Nanobody design against a putative lumazine-binding protein from Bacillota

The starting design was a 123-residue nanobody (VHH) that leaned on its target almost entirely through CDR3. The target was a putative lumazine-binding protein from Bacillota, or possibly one domain of it. All structures and binding effects described here were computed, and none was observed in an experiment. Residues are numbered sequentially along each chain, without an antibody numbering scheme.

Target sequence: METRREKSIRDLLEQYFDAISNADVVKLKTIFHPNASMYGYLGDQVVVGTPEIFYADLNSKPSMIKQNIKCTCVVDSIQVISNTATASILVDNFYGVATVNDSFHLIKFDNEWKIVCKTFTTL

Starting nanobody: QVQLVESGGGLVQAGGSLRLSCAASESLSDVSLMGWFRQAPGPEREFVATIYLSSDTPYYRNSVKGRFTISRDNAKNTVYLQMNNMKPEDTAVYYCAAARSFTEMLFGRALYWGQGTQVTVSS

Structure prediction before any mutation:
Amino acid sequence: METRREKSIRDLLEQYFDAISNADVVKLKTIFHPNASMYGYLGDQVVVGTPEIFYADLNSKPSMIKQNIKCTCVVDSIQVISNTATASILVDNFYGVATVNDSFHLIKFDNEWKIVCKTFTTL
Amino acid sequence: QVQLVESGGGLVQAGGSLRLSCAASESLSDVSLMGWFRQAPGPEREFVATIYLSSDTPYYRNSVKGRFTISRDNAKNTVYLQMNNMKPEDTAVYYCAAARSFTEMLFGRALYWGQGTQVTVSS
């Protein structure tokens, strides 16, 4: 059973997936808080910092849609506590190279949900 | 077509040093990174190190961090891999690579590859 607030997070995650599928960095920057952090693993490589490396990566090549790469996204969990939330998704076949588990921390800021931290790993 | 030509491979004693070079036949406007992979007998090619051509920001496989240094000479379209304190497990054919993005580099989806140079570390 999904609450109204959980639906709001699900809608954001769908917009996130649409943005990464189209390599739409402008849209991603509206989903991420400007001071967001990002930590994770691409294979064995640790990544520490902000989404800027992710934006640069998406901007450097044609989108998955333009390359006809069939990528899918499944929402694994959503938890909302007041104006905070956590969520996780599984992104399968990202650019044809990896399955990625993304975990998000979100806040509701100025009546909008924003991602403030992403942690991730390739599987 | 663009060619990447490696040099500097050879035989070295454990604890010794080698410096690899990779010269590009022309300026690479369609890539963001150059880097090195290696392949030992049997296993897949593995990522070793990469450098962003715009910022000279380097990234390393954990097992070589602190021992290997990647650098470049922009005027010569050349990247270098300084390999210090070498170990028998560093024995491999080393390949130069150039990629559009960080993700493509890390997962071996480079646009350009060299033909490889053998590095052998004897005990």

The nanobody's F102, L106 and F107 gathered around the target's L42, an exposed hydrophobic residue on a strand. F102 also reached the helix at target I53, and F107 extended to target V97 and T122. Beside this cluster, the nanobody's S101 and T103 hydrogen-bonded to target D57, and its R100, S101 and E104 lay against target K61. From CDR2, Y59 touched target Q45. Each round below made replacements in the working design, the best one so far, and was judged against it.

Round 1 tested R109F in CDR3. The arginine had lain against the target's V97 and hydrogen-bonded to the backbone of its G96. The modelled interface deteriorated sharply, and the starting design was kept. Phenylalanine still touched V97 but could not make the hydrogen bond, and the nanobody's F107 and E104 lost their contacts with target V97 and K61, respectively. This edge of the site probably suited a flexible polar side chain better than a ring.

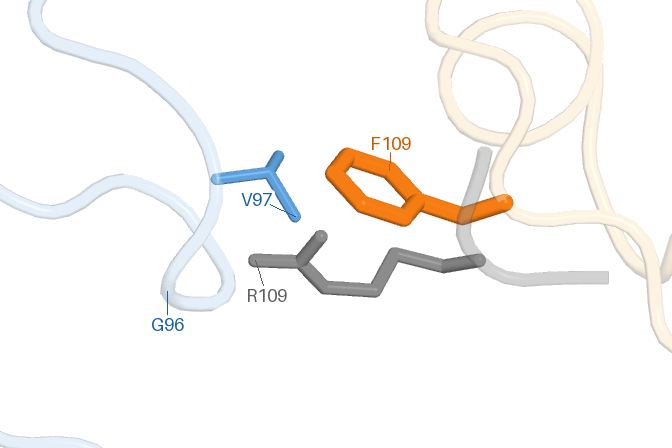
R109F beside target G96 and V97, with the old side chain in gray, the new one in orange and target residues in blue. Here and below, any dashes link polar atoms that lie close in one sampled model; the text counts only contacts that most of the models share.

Round 2 combined P58T+F107M. P58, in CDR2, had no lasting contact with the target, while F107 had touched target L42, V97 and T122. The modelled interface improved, and this became the working design. T58 made no lasting contact either, and M107 kept L42 and T122 while trading V97 for A98. The whole pose shifted: the nanobody's framework residues R45 and F47 formed backbone hydrogen bonds to target Q45, and its S101 let go of target D57. A flexible methionine, or a CDR2 freed of its proline, may have allowed the new seating; the two were not tested apart.

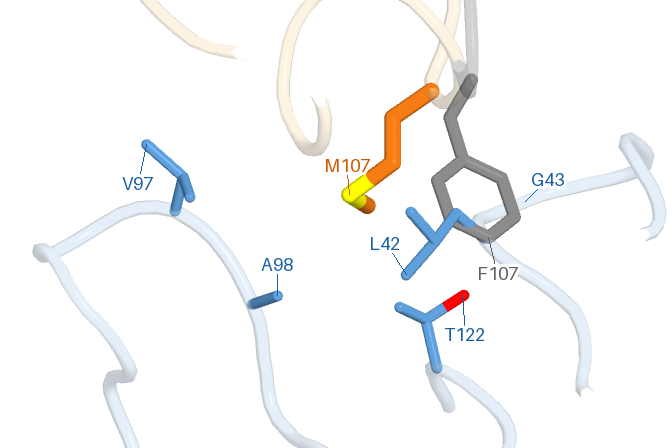
F107M near target L42, V97, A98 and T122, with the old binder laid onto the new pose.

Y52G+F102P followed in round 3. In the shifted pose, the nanobody's Y52 lay along the target helix at I53, A56, D57 and S60 and hydrogen-bonded to D57. F102 touched target L42, V47, I53 and D57, and its backbone bonded to D57. The modelled interface deteriorated severely, and the pair was discarded. No reliable placement of the nanobody emerged. Removing both rings probably stripped much of the buried surface, and proline also lacks the backbone NH that can donate a hydrogen bond.

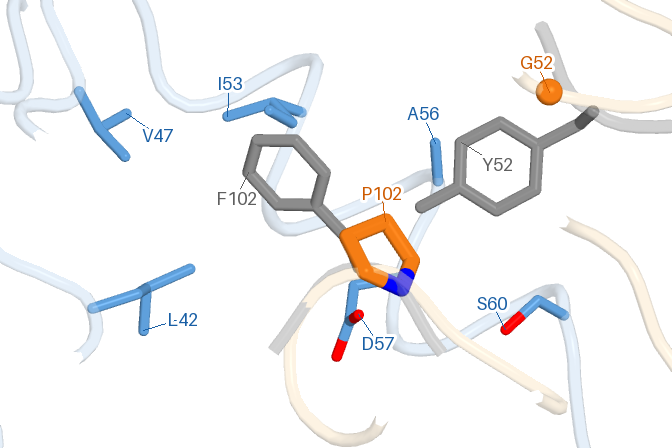
Y52G+F102P with target L42, V47, I53, A56, D57 and S60.

In round 4 the replacements were Y59F+T103S. Y59 had rested against target V47 and I53 and hydrogen-bonded to the backbone of target V48, while T103 had touched target L42. A large deterioration of the modelled interface ruled the pair out. F59 only grazed target V46, and the nanobody's R45 and F47 lost their backbone bonds to target Q45. S103 kept L42 and gained hydrogen bonds to target D57, and the nanobody's R61 formed a salt bridge with target D44. These gains apparently did not offset the looser hold on the strand, though neither replacement could be blamed alone.

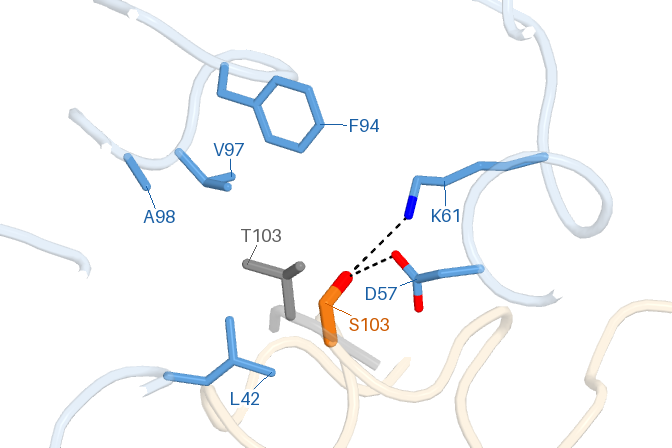
T103S among target L42, D57, K61, F94 and V97.

Round 5 tried Y59R by itself, replacing the same tyrosine that lay against target V47 and I53 and bonded to V48. The modelled interface deteriorated badly, so Y59 stayed. Arginine kept the V48 bond and the I53 contact but lost V47, and the nanobody's R45 again parted from target Q45. Preserving the hydrogen bond was therefore not enough. A long, charged side chain was probably a poor fit for this hydrophobic spot.

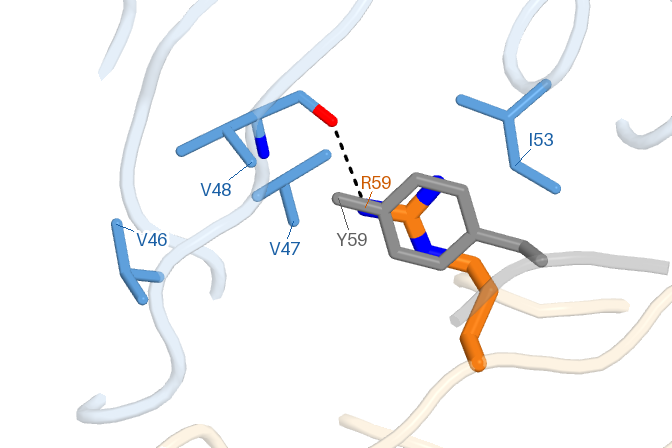
Y59R beside target V46, V47, V48 and I53.

Round 6 made the single replacement F102K, at the ring that sat among target L42, V47, I53 and D57. The modelled interface deteriorated drastically, and lysine was rejected. The nanobody no longer had a dependable predicted position. Although a lysine could in principle pair with D57, the site was mostly hydrophobic, and burying a charge there while giving up the ring was likely too costly.

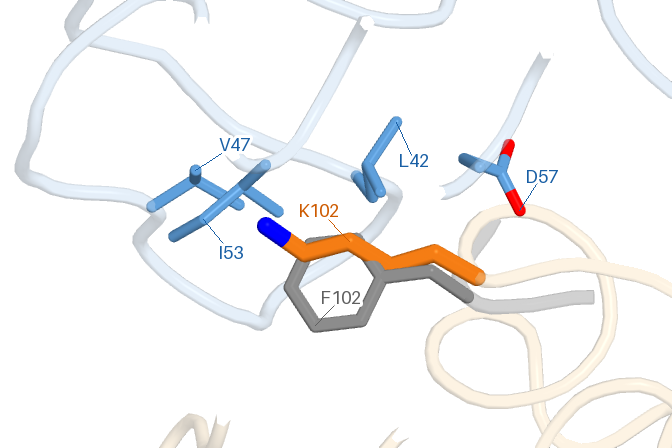
F102K with target L42, V47, I53 and D57.

Round 7 paired Y52S+R109K. Y52 had covered the target helix from I53 to S60, and R109 was by then hydrogen-bonded to the backbone of target V97. The modelled interface deteriorated, leaving the working design as it was. S52 made no lasting contact, K109 touched V97 without the hydrogen bond, and the framework's backbone bonds to target Q45 disappeared. Serine was presumably too short to cover the helix, but the lysine may have contributed too.

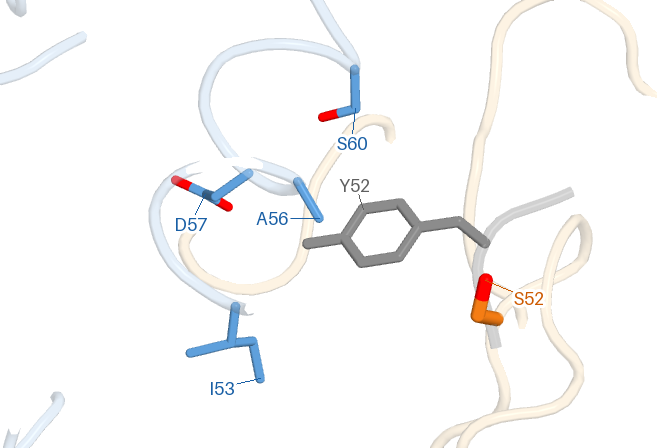
Y52S facing target I53, A56, D57 and S60.

Round 8 tested L106M, at a CDR3 leucine that touched target L42 and Q45. This improved the modelled interface, and M106 was carried forward. Methionine touched the same residues. Elsewhere, the nanobody's T103 gained a backbone bond to target D57, while its F47 and Y59 lost some packing against the strand. The contacts did not clearly explain the gain, although an unbranched side chain may have let CDR3 settle more comfortably.

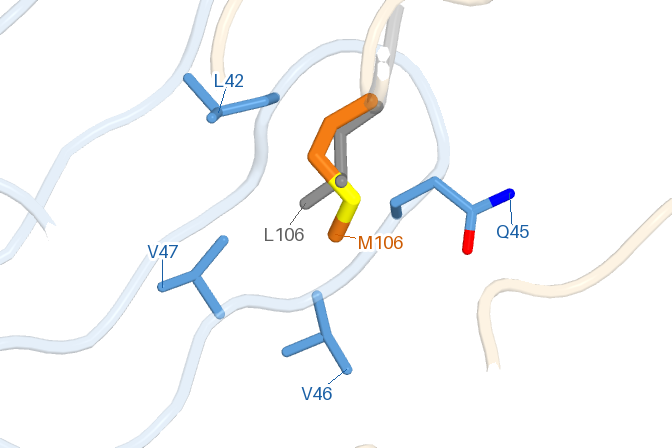
L106M beside target L42, Q45, V46 and V47.

S32V, in round 9, replaced a CDR1 serine that hydrogen-bonded to target S60. The modelled interface was essentially unchanged, and the serine was retained. Valine touched S60 without bonding to it, while the nanobody's Y59 regained target V47 and its T103 lost the backbone bond to target D57. The serine's hydrogen bond seemed to be worth little, as is common where water can compete.

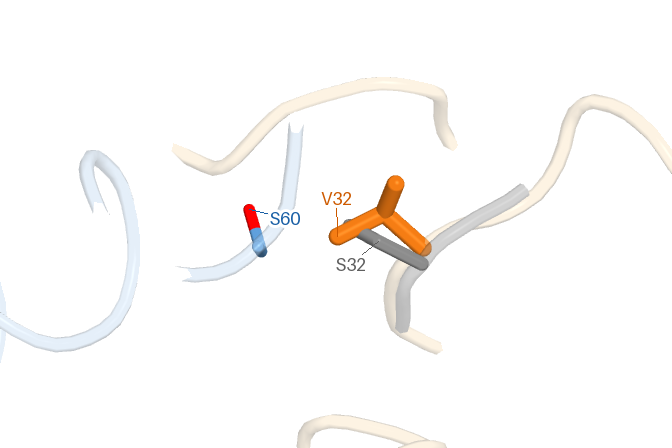
S32V next to target S60.

Round 10 tried F102Y, adding a hydroxyl to the ring among target L42, V47, I53 and D57. The modelled interface deteriorated, and phenylalanine stayed. Tyrosine kept the other contacts but lost V47, and the nanobody's Y59 moved its hydrogen bonding from target V48 to the backbone of target E52 and I53. The hydrophobic site probably had little room for a polar tip.

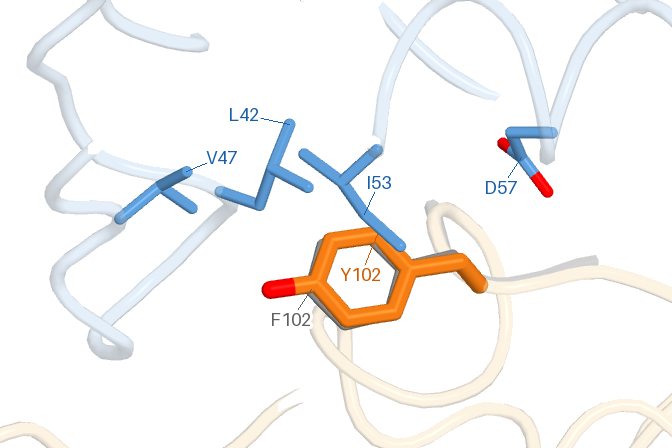
F102Y among target L42, V47, I53 and D57.

In round 11, R100H replaced a CDR3 arginine that only brushed target K61. It made no appreciable difference to the modelled interface and was not adopted. Histidine skimmed target S60 and K61, and the nanobody's F37 came against target Q45. Position 100 was apparently too peripheral for the exchange to matter.

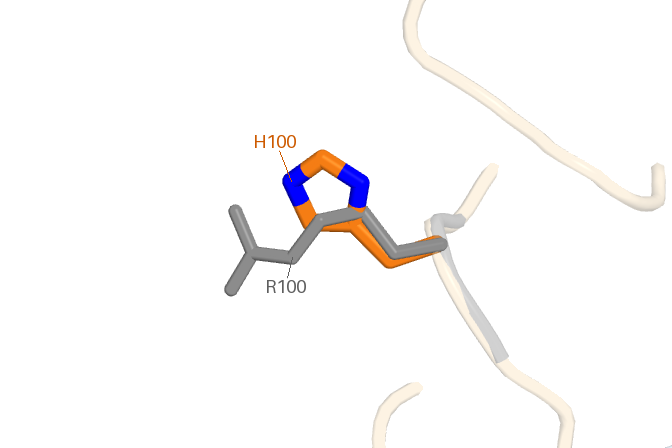
R100H, with no target residue close enough to be drawn.

Round 12 combined Y52F+Y59H in CDR2. Y52 had lain along the target helix and bonded to D57, while Y59 had touched target I53 and bonded to target V48. The modelled interface improved, and both replacements entered the working design. F52 kept all the helix packing, H59 kept I53, and the nanobody's F37 gained contact with target Q45. Both tyrosine hydrogen bonds were gone, so neither had been indispensable. Ring packing may have mattered more, though the gain could not be assigned to either replacement.

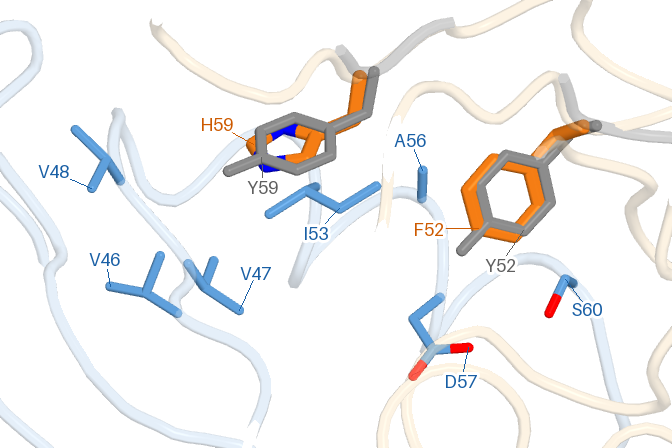
Y52F+Y59H with target V47, V48, I53, A56, D57 and S60.

Round 13 introduced F52Q+M106T. F52 had covered target I53, A56, D57 and S60, and M106 had touched target L42 and Q45. The modelled interface deteriorated steeply, and both were dropped. T106 still reached L42 and Q45, but Q52 found no stable contact, and the nanobody's F37 and R45 came away from target Q45. Losing the ring on the helix was a plausible cause, although the shorter, more polar threonine could have shared the blame.

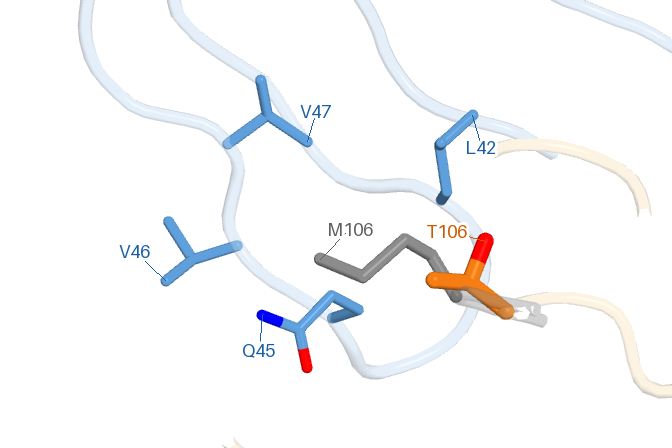
M106T beside target L42, Q45, V46 and V47.

F52Y+S101D came in round 14, changing the phenylalanine on the target helix and a serine that touched target K61. The modelled interface deteriorated, so the working design stood. Y52 recovered its hydrogen bond to target D57. D101 formed a salt bridge with K61 but also sat close to the like-charged D57, and the nanobody's T103 lost its hydrogen bonds to that residue. Repulsion may have outweighed the salt bridge, but the restored tyrosine could also have played a part.

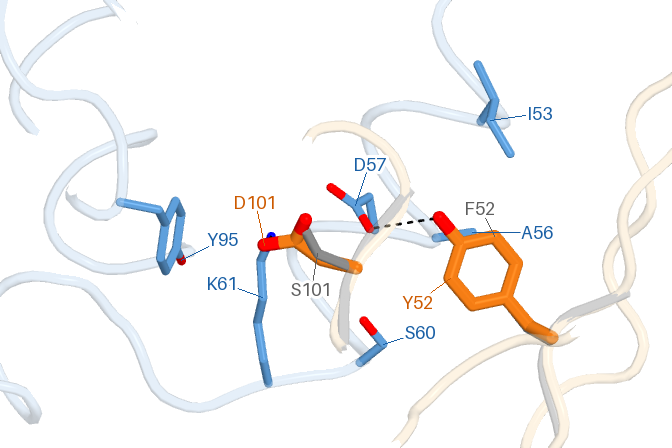
F52Y+S101D near target I53, A56, D57, S60 and K61.

Round 15 tested T57L+M107L. The nanobody's T57 had touched target A56, and M107 had touched target L42 and T122. The modelled interface held about level, and neither replacement was kept. L57 added target E52 to its contact with A56, while L107 kept L42 and traded T122 for V97. Both positions seemed to tolerate leucine, unless opposing effects cancelled.

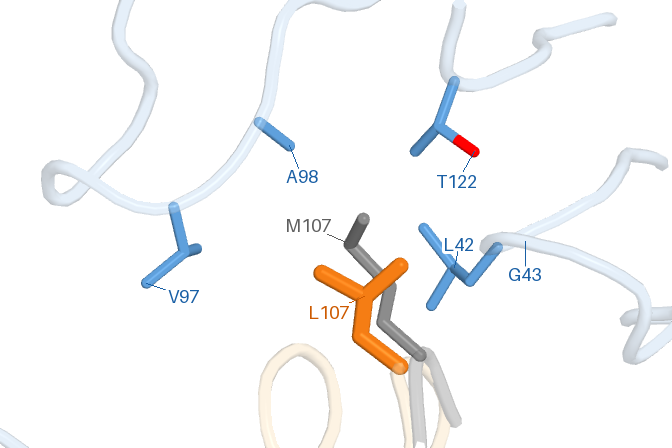
M107L near target L42, V97, A98 and T122.

Round 16 made F52I+M106R, replacing the ring on the target helix and the methionine against target L42 and Q45. The modelled interface deteriorated heavily, and the pair was set aside. The nanobody could not be placed with confidence. A branched isoleucine may have covered the helix poorly, and arginine brought a charge to the hydrophobic cluster around L42; either or both could have been responsible.

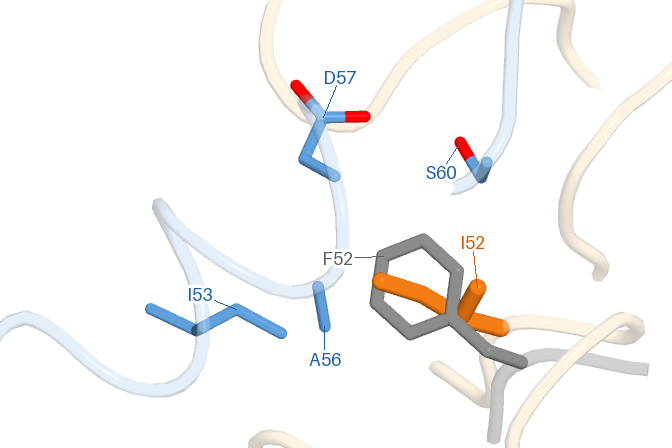
F52I facing target I53, A56, D57 and S60.

The best design was the one from round 12, carrying Y52F+P58T+Y59H+L106M+F107M. Its interface was confidently predicted and, in the models, greatly improved over the start.

Final nanobody: QVQLVESGGGLVQAGGSLRLSCAASESLSDVSLMGWFRQAPGPEREFVATIFLSSDTTHYRNSVKGRFTISRDNAKNTVYLQMNNMKPEDTAVYYCAAARSFTEMMMGRALYWGQGTQVTVSS

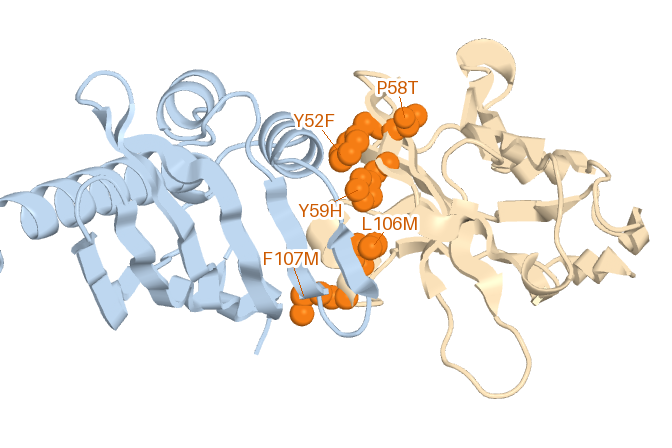
The whole final complex, with the target in pale blue, the nanobody in pale orange and the side chains that differ from the start as orange spheres.

For this target, the predictions favored hydrophobic cover of its L42, V47 and I53 and of the helix face running on to S60. Nanobody position 102 did best as phenylalanine, with lysine and even tyrosine disfavored. Position 52 appeared to need an aromatic ring, since every design without one deteriorated, though each carried a second replacement. Around target L42, methionine was favored at nanobody position 106, and methionine or leucine served at 107. Histidine at 59 worked alongside F52, whereas arginine there was poor.

The favored pose also kept backbone bonds from the nanobody's R45 and F47 to target Q45, and hydrogen bonds from its F102 backbone and T103 to target D57. Nanobody positions 32 and 100 tolerated the replacements tried. The predictions argued against charges in the hydrophobic cluster, phenylalanine in place of the nanobody's R109 and, less certainly, an acidic side chain near target D57. An added hydrogen bond or salt bridge was no guarantee of better predicted binding, especially when the nanobody lost its seat along the target's strand.